# Redesigning a minibinder for an Oceanospirillaceae solute-binding protein

The target is a solute-binding protein family 3/N-terminal domain-containing protein from Oceanospirillaceae.

Target sequence: MMLSRVASVFLLYLWMLPVWSGEVITLVTHEYKPYSWVDNASGEVKGLTVEIANLMFERAKVKKSWKIMPSKRAYNYAKSKSNTCIFPLQRNQEREADFKWVGPIMINKYAFYTLADADIALETLEDVKKYTVVTYLGSGLREYLSGFGINTIEALKDEVAATMVSIGRVPVWATDVFSAPYTIGQQTKAFDEEYVFFTSLSAMACHRGMSDEMVNRLQSELTQLYKTQEIAKIVRRYER

Starting binder sequence: MKLSKFEIEERLAEIEEKIINGESKSDIDAPLLLLFIKIGDWELKQEHIDRVVKLQNEIKRRRRRRRRRR

Predicted starting complex, target first:
Amino acid sequence: MMLSRVASVFLLYLWMLPVWSGEVITLVTHEYKPYSWVDNASGEVKGLTVEIANLMFERAKVKKSWKIMPSKRAYNYAKSKSNTCIFPLQRNQEREADFKWVGPIMINKYAFYTLADADIALETLEDVKKYTVVTYLGSGLREYLSGFGINTIEALKDEVAATMVSIGRVPVWATDVFSAPYTIGQQTKAFDEEYVFFTSLSAMACHRGMSDEMVNRLQSELTQLYKTQEIAKIVRRYER
Amino acid sequence: MKLSKFEIEERLAEIEEKIINGESKSDIDAPLLLLFIKIGDWELKQEHIDRVVKLQNEIKRRRRRRRRRR
């Protein structure tokens, strides 16, 4: 009688085990093609960062929901809201204690661009000092370049920055290497990538209240996805 | 567990060969990121990125010079 009651409770317990889903993790990011954007036709969030994160969370068997918002708001949202991660975010010493980190996930490279038919050769930051540089608002590149005494202006969008160079209003454009072909593809003139002057490592930054078990599970799946080349396959589809 | 200087150098040499052979950005960055997951020091990661980027810049400079000037 006691053995059958234990067996019955054990069998009911097995069939009634809660689905391991409890929490839905909010993923926040900003709109920047080809990394992330809202697809007009479907209303869905799409892009390189979205596919990487979706695959990570699928393999970890963790539910997630995307929110797109401006960069500064996304940062503050992830810092203040439980069960929330921001991706991508540059990991640095200033931010280290503010989040729990999964990564590194991406290497971001930034280069100078000039018109292909311009008589401009840039190999060092000293060469760049001769010219005004346009970058996009919110990139952080104006702040970086100003530290070297480089005259830098900002455009609201990367497309506008590239157009300013195309029409001859500014000779040099500083932008993200991975996104640049997408922006250049909308221009009527050819551009040259001069050289990569700055790099950063980006990761997923999760609210400090996120359990260490969850963070470690996401990290484990990320590592495996790189070992099996699944992330490389995703990135290759976005390379132009 | 800390990677030896030799093991790190061996991985970087493999990555540099991929760059010389003209492999895609994703095929270059993936093994770098795997290496960096094993390395805990952010400054050491940046040093290795700078080394790789220096080679990539040199290759691009030579291609641009041949096409643009003479």

Every structure and binding outcome here is computed rather than measured.

## Asp27→His/Asn57→His/Arg67→Ala

Would Asp27→His/Asn57→His/Arg67→Ala make the starting binder worse or better at binding? Far worse, the prediction says.

On the binder's second helix, His27 gives up aspartate's salt bridge to target Arg236. On its third, His57 still touches target Tyr195 but loses the hydrogen bond to the Val196 backbone, while Ala67 cannot pair with target Asp192. These polar links vanish together, so none can be blamed alone.

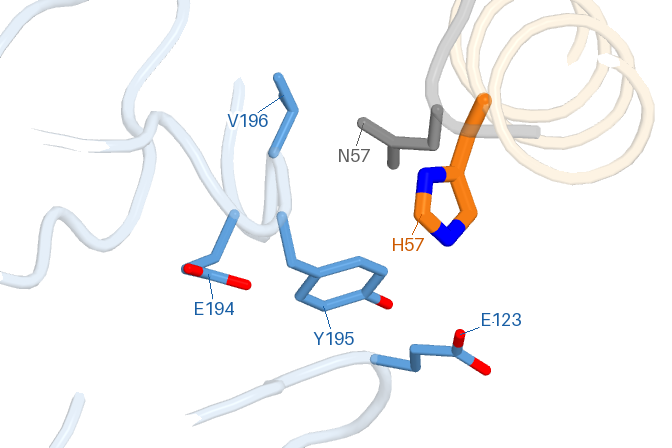
Asn57→His near target Tyr195 and Val196, with the old side chain gray, the new one orange and target residues blue. Dashes in these pictures mark polar contacts in a single prediction; the text follows the consensus of the predictions, so the two can differ.

## Leu32→Val/Ile37→Ser/Arg68→Ala

Can the Leu32→Val/Ile37→Ser/Arg68→Ala candidate out-bind the running best, still the starting design? No, it is predicted to fall far short.

On the second helix, Val32 keeps contact with target Ile107, and Ser37 hydrogen-bonds to target Thr223 and meets Tyr226. Near the binder's end, Ala68 loses salt bridges to target Asp192 and Glu194 and a hydrogen bond to the Ile120 backbone. That is the most visible loss, but not necessarily the cause.

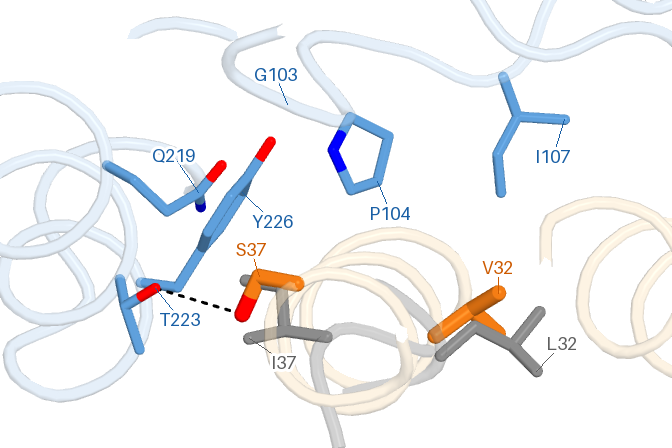
Ile37→Ser and Leu32→Val, with target Ile107, Thr223 and Tyr226.

## Ser24→Asn/Arg64→Trp/Arg68→Lys

How does affinity respond to Ser24→Asn/Arg64→Trp/Arg68→Lys? Predicted affinity falls.

Binder loop position 24 only grazes the target either way. Trp64 rests against target Ala121 instead of pairing with Glu194, and Lys68, though still positive, does not reproduce arginine's salt bridges. Poorer pairing with this acidic patch may explain the decline.

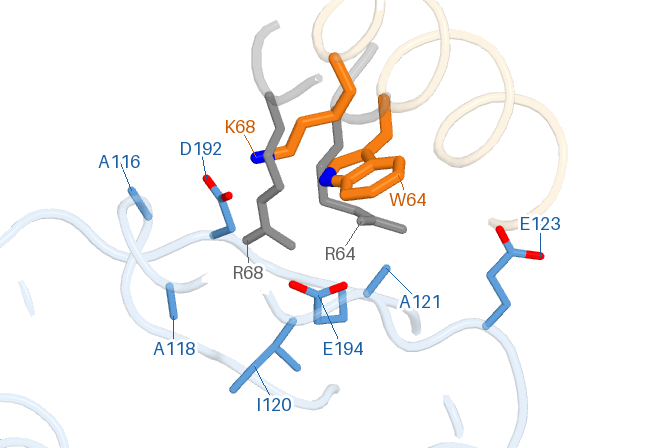
Arg64→Trp and Arg68→Lys, with target Ala121, Asp192 and Glu194.

## Phe36→Ala/Trp42→Phe/Arg68→Gly

In what direction, if any, would Phe36→Ala/Trp42→Phe/Arg68→Gly move binding? Predicted binding stays about where it is.

The smaller side chains at binder positions 36 and 42 both let go of target Leu201, and Gly68 makes no lasting contact. Meanwhile, binder Ile37 reaches target Pro104 and binder Asp50 hydrogen-bonds to target Thr199, perhaps compensating. Arg68 appears dispensable, at least in this combination.

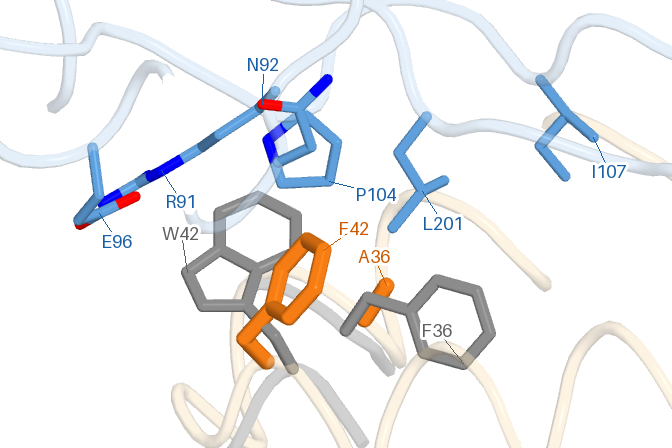
Trp42→Phe and Phe36→Ala, with target Arg91, Pro104 and Leu201.

## Asp27→Thr/Ile37→Lys/Arg61→Lys

Does Asp27→Thr/Ile37→Lys/Arg61→Lys weaken binding? Yes, in the prediction it does.

Lys61 preserves the salt bridge to target Glu123, so suspicion falls on the other changes. Neutral Thr27 loses the pairing with target Arg236, and the long, charged Lys37 only skims target Thr223, where isoleucine sits snugly.

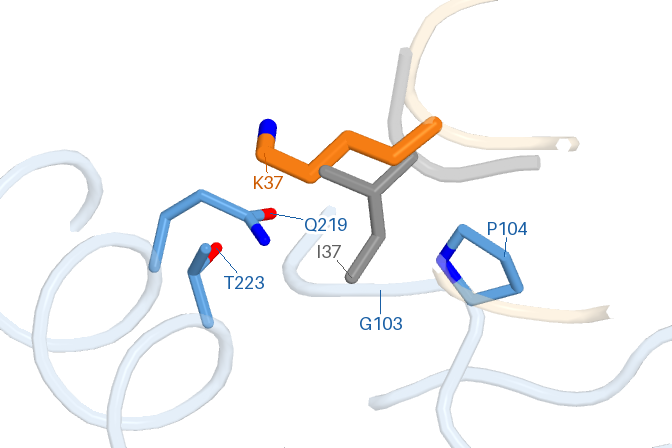
Ile37→Lys, with target Gln219 and Thr223.

## Asn57→Val

Is binding lost with Asn57→Val? Yes, predicted binding declines.

Valine still leans on target Val196 but has no amide to hydrogen-bond with its backbone. Farther along the helix, binder Arg64 loses its salt bridge to target Glu194. This isolated change suggests that the asparagine's bond helps seat this stretch of the third helix.

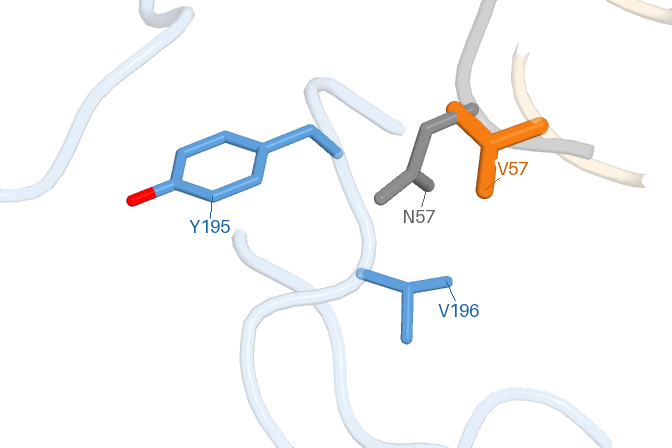
Asn57→Val, with target Tyr195 and Val196.

## Leu33→Met/Asn57→Gln/Arg68→Gln

Would Leu33→Met/Asn57→Gln/Arg68→Gln make binding worse or better? Neither, as far as the prediction can tell.

Met33 fills much the same hydrophobic site as leucine, among target Pro104, Met106, Ile107 and Tyr226. Gln57 retains an amide and the bond to the target's Val196 backbone, which may be why it is tolerated. Gln68 disengages and binder Asp29 loses its salt bridge to target Lys109, without evident net cost.

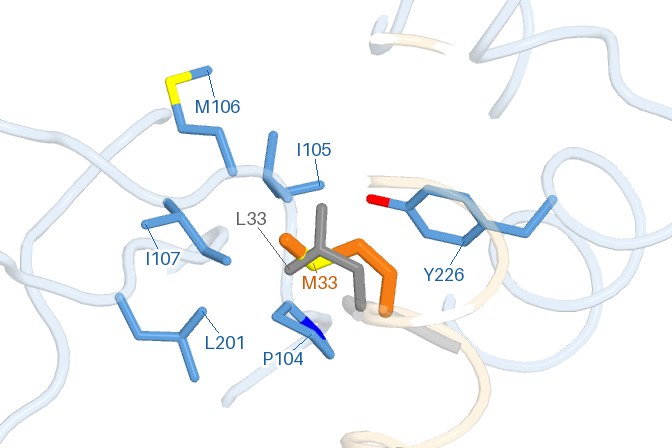
Leu33→Met, with target Pro104, Met106, Ile107 and Tyr226.

## Asn57→Tyr

Can the Asn57→Tyr candidate out-bind the running best? No, its modelled binding falls short.

Tyrosine does hydrogen-bond to the target backbone, but at Glu194 instead of Val196. Binder Lys60, Arg64 and Arg67 each lose a contact with the neighbouring acidic stretch. Where the bond lands seems to matter more than simply having one.

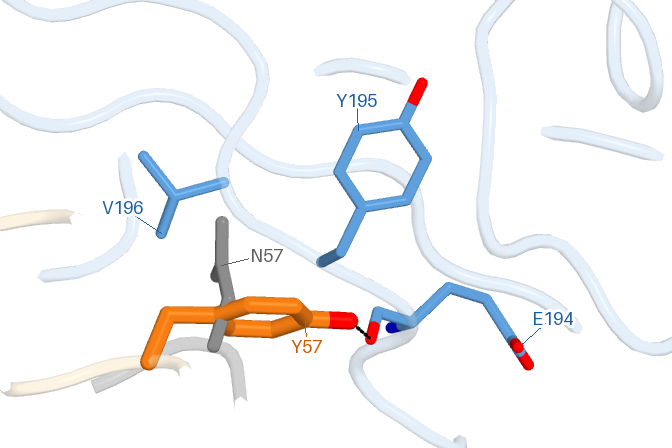
Asn57→Tyr, with target Glu194, Tyr195 and Val196.

## Ile49→Phe

What happens to affinity with Ile49→Phe? Predicted affinity drops.

From the third helix, isoleucine touches target Thr199 and Leu201, and the ring extends that reach to Ile107 and Ser200. However, binder Gln46 loses its hydrogen bond to target Thr199, and binder Ile37 leaves target Thr223. The ring's bulk may buy local contact at the expense of the wider fit.

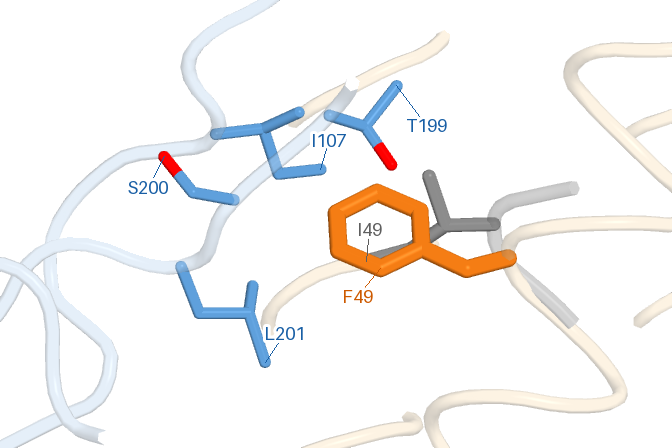
Ile49→Phe, with target Ile107, Thr199, Ser200 and Leu201.

## Arg67→Glu

Which way, if any, would Arg67→Glu move binding? Computed binding essentially stays put.

Reversing this charge removes a salt bridge to target Asp192, and contacts shift elsewhere, with binder Trp42 trading target Arg91 for Gln93. A charge pair so near the helix's end may be too exposed and mobile to contribute much.

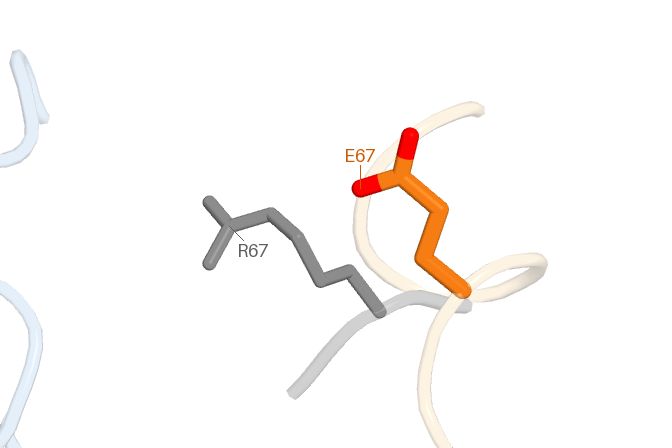
Arg67→Glu, with the old binder laid onto the new pose and no target residue close enough to draw.

## Trp42→Phe

Does Trp42→Phe weaken binding? No, predicted binding looks unaffected.

The smaller ring stays against target Arg91 and exchanges Leu201 for Asn92. This third-helix position apparently does not need tryptophan's full size.

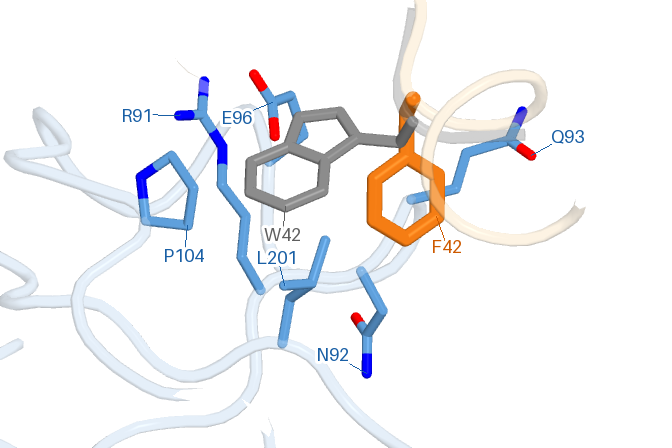
Trp42→Phe, with target Arg91, Asn92 and Leu201.

## Leu33→Val/Ile49→Val/Arg61→Lys

Is binding lost with Leu33→Val/Ile49→Val/Arg61→Lys? No, it is predicted to be roughly preserved.

Both valines reach less of the target, but Val33 holds on to target Pro104, Ile107 and Tyr226, and Val49 to target Thr199. Lys61 again pairs with target Glu123. Keeping each side chain's chemical character may be enough here. The starting design remains the running best.

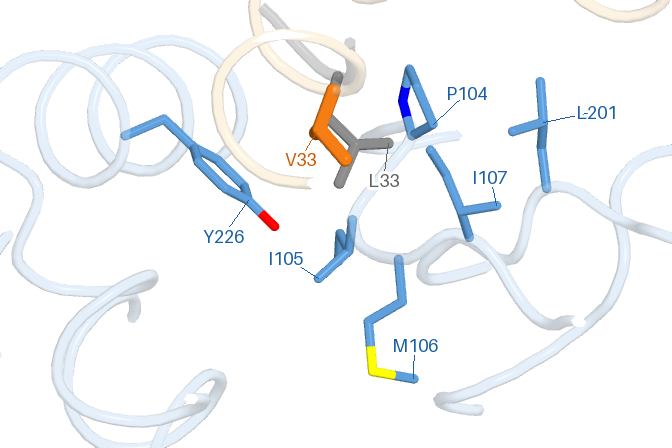
Leu33→Val, with target Pro104, Ile107 and Tyr226.

## Ser26→Leu/Ile37→Ser/Ile49→Leu

Would Ser26→Leu/Ile37→Ser/Ile49→Leu make binding worse or better? Better, according to the prediction.

Leu26 gives up hydrogen bonds to target Glu239 and lies along the target helix at Ala232, Val235 and Arg236, whose carbon-rich surfaces suit leucine. Ser37 hydrogen-bonds to target Thr223 and nestles against Tyr226, while neighbouring binder Lys38 also reaches that threonine. Leu49 touches the same target residues as phenylalanine, perhaps with less crowding.

No single change can take the credit, particularly as Ile37→Ser also appears in an earlier candidate that fares far worse. All three are carried forward as the running best.

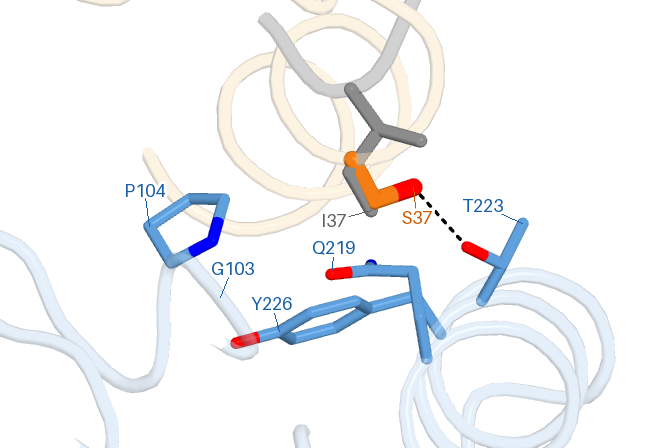
Ile37→Ser, with target Gln219, Thr223 and Tyr226.

## Leu26→Lys

Can the Leu26→Lys candidate out-bind the running best? No, it is expected to fall short.

Lysine gains a salt bridge to target Glu239 but abandons Ala232, Val235 and Arg236. Binder Ser37 also loses its hydrogen bonds to target Thr223. The new charge pair seems a poor trade for a well-seated second helix.

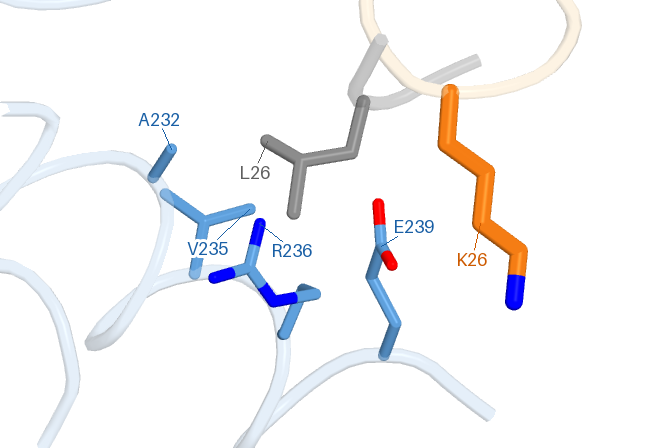
Leu26→Lys, with target Ala232, Val235, Arg236 and Glu239.

## Leu33→Gly/Trp42→Gly/Asp50→Gln

How does affinity respond to Leu33→Gly/Trp42→Gly/Asp50→Gln? Predicted affinity holds about steady.

Gly33 largely vacates the hydrophobic site around target Ile107, Gly42 loses tryptophan's contacts with target Arg91, Asn92, Gln93 and Glu96, and Gln50 drops the hydrogen bond to target Thr199. Binder Lys25 and Arg68 gain interactions, but the contacts do not really explain why such losses are tolerated. These changes are not kept.

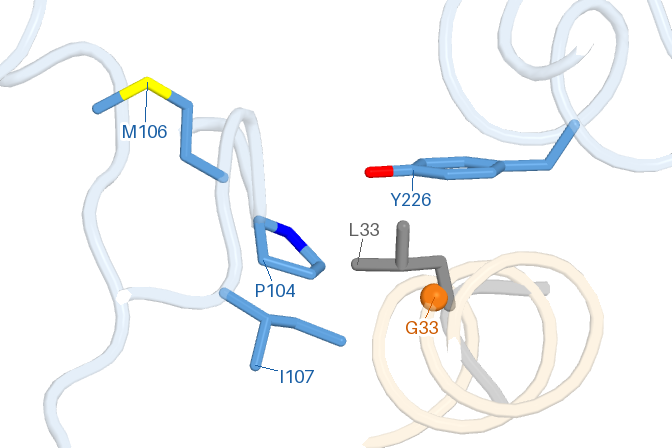
Leu33→Gly, with target Pro104, Met106, Ile107 and Tyr226.

## Leu26→Tyr/Asn57→Asp/Arg65→Lys

In what direction, if any, would Leu26→Tyr/Asn57→Asp/Arg65→Lys move binding? Sharply downward, in the prediction.

Tyr26 leaves target Ala232 and hydrogen-bonds to Glu239, and binder Ser37 again loses its bonds to target Thr223. Asp57 cannot donate a hydrogen bond to the target's Val196 backbone and brings negative charge near Glu193. Lys65 loses arginine's salt bridge to target Glu123. Any of these could contribute.

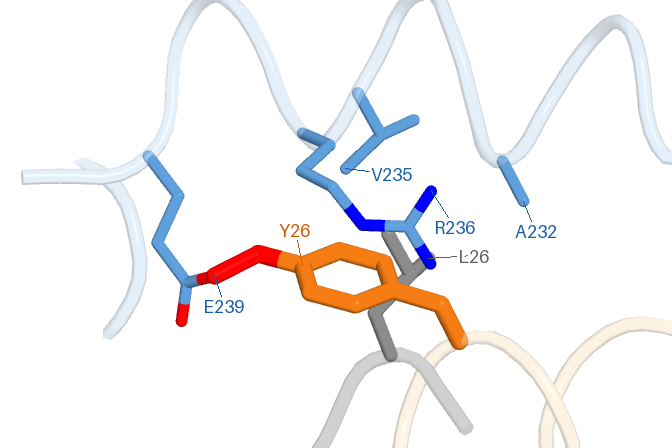
Leu26→Tyr, with target Ala232, Val235, Arg236 and Glu239.

## Leu34→Tyr

Does Leu34→Tyr weaken binding? No, it strengthens predicted binding.

On the second helix, tyrosine keeps leucine's contacts with target Tyr226 and Lys227 and adds Thr223. A broad ring with a polar tip plausibly suits this mixed aromatic and polar surface. Made alone, the change earns the credit and is carried forward.

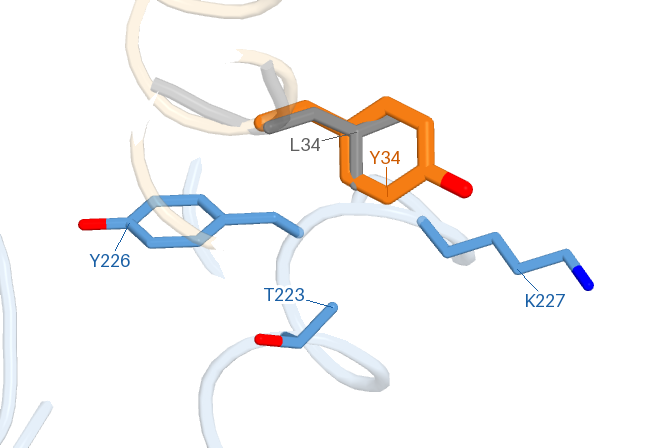
Leu34→Tyr, with target Thr223, Tyr226 and Lys227.

## What this target wants from a binder

The best design overall carries Ser26→Leu/Leu34→Tyr/Ile37→Ser/Ile49→Leu. It is predicted to bind better than the start, with a confidently modelled interface.

Final binder sequence: MKLSKFEIEERLAEIEEKIINGESKLDIDAPLLYLFSKIGDWELKQEHLDRVVKLQNEIKRRRRRRRRRR

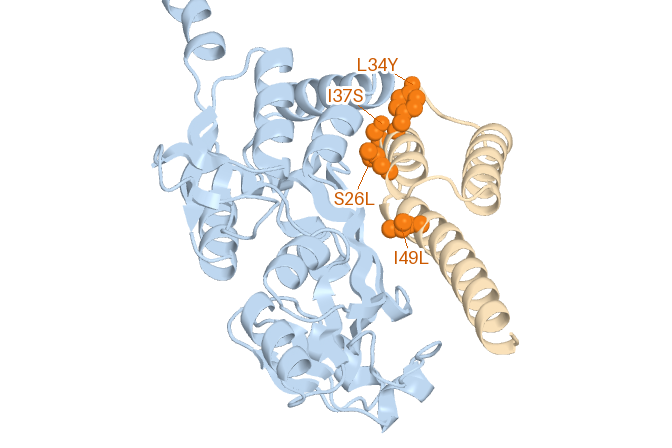
The whole final complex, with the target pale blue, the binder pale orange and side chains that differ from the start as orange spheres.

On the binder's second helix, the predictions favor leucine at 26 against target Ala232, Val235 and Arg236, and tyrosine at 34 against target Thr223, Tyr226 and Lys227. A small, hydrogen-bonding serine at 37 is favored in the company of Leu26 and Leu49. Binder Leu32 and Leu33 cover target Ile107, although position 33 is surprisingly tolerant.

On the third helix, they favor a medium-sized aliphatic side chain at 49, facing target Thr199 and Leu201, and an amide at 57 that bonds to the target's Val196 backbone. Every candidate that breaks that bond fares worse. Positive side chains at binder positions 60, 61, 64 and 65 complement target Glu123, Glu193 and Glu194, whereas binder positions 42, 67 and 68 can change without clear cost in some candidates.

The predictions disfavor lysine at binder position 26, phenylalanine at 49, and valine or tyrosine at 57, each tested alone. Most of these make a new contact while established ones disappear, so a change is best judged across the whole interface.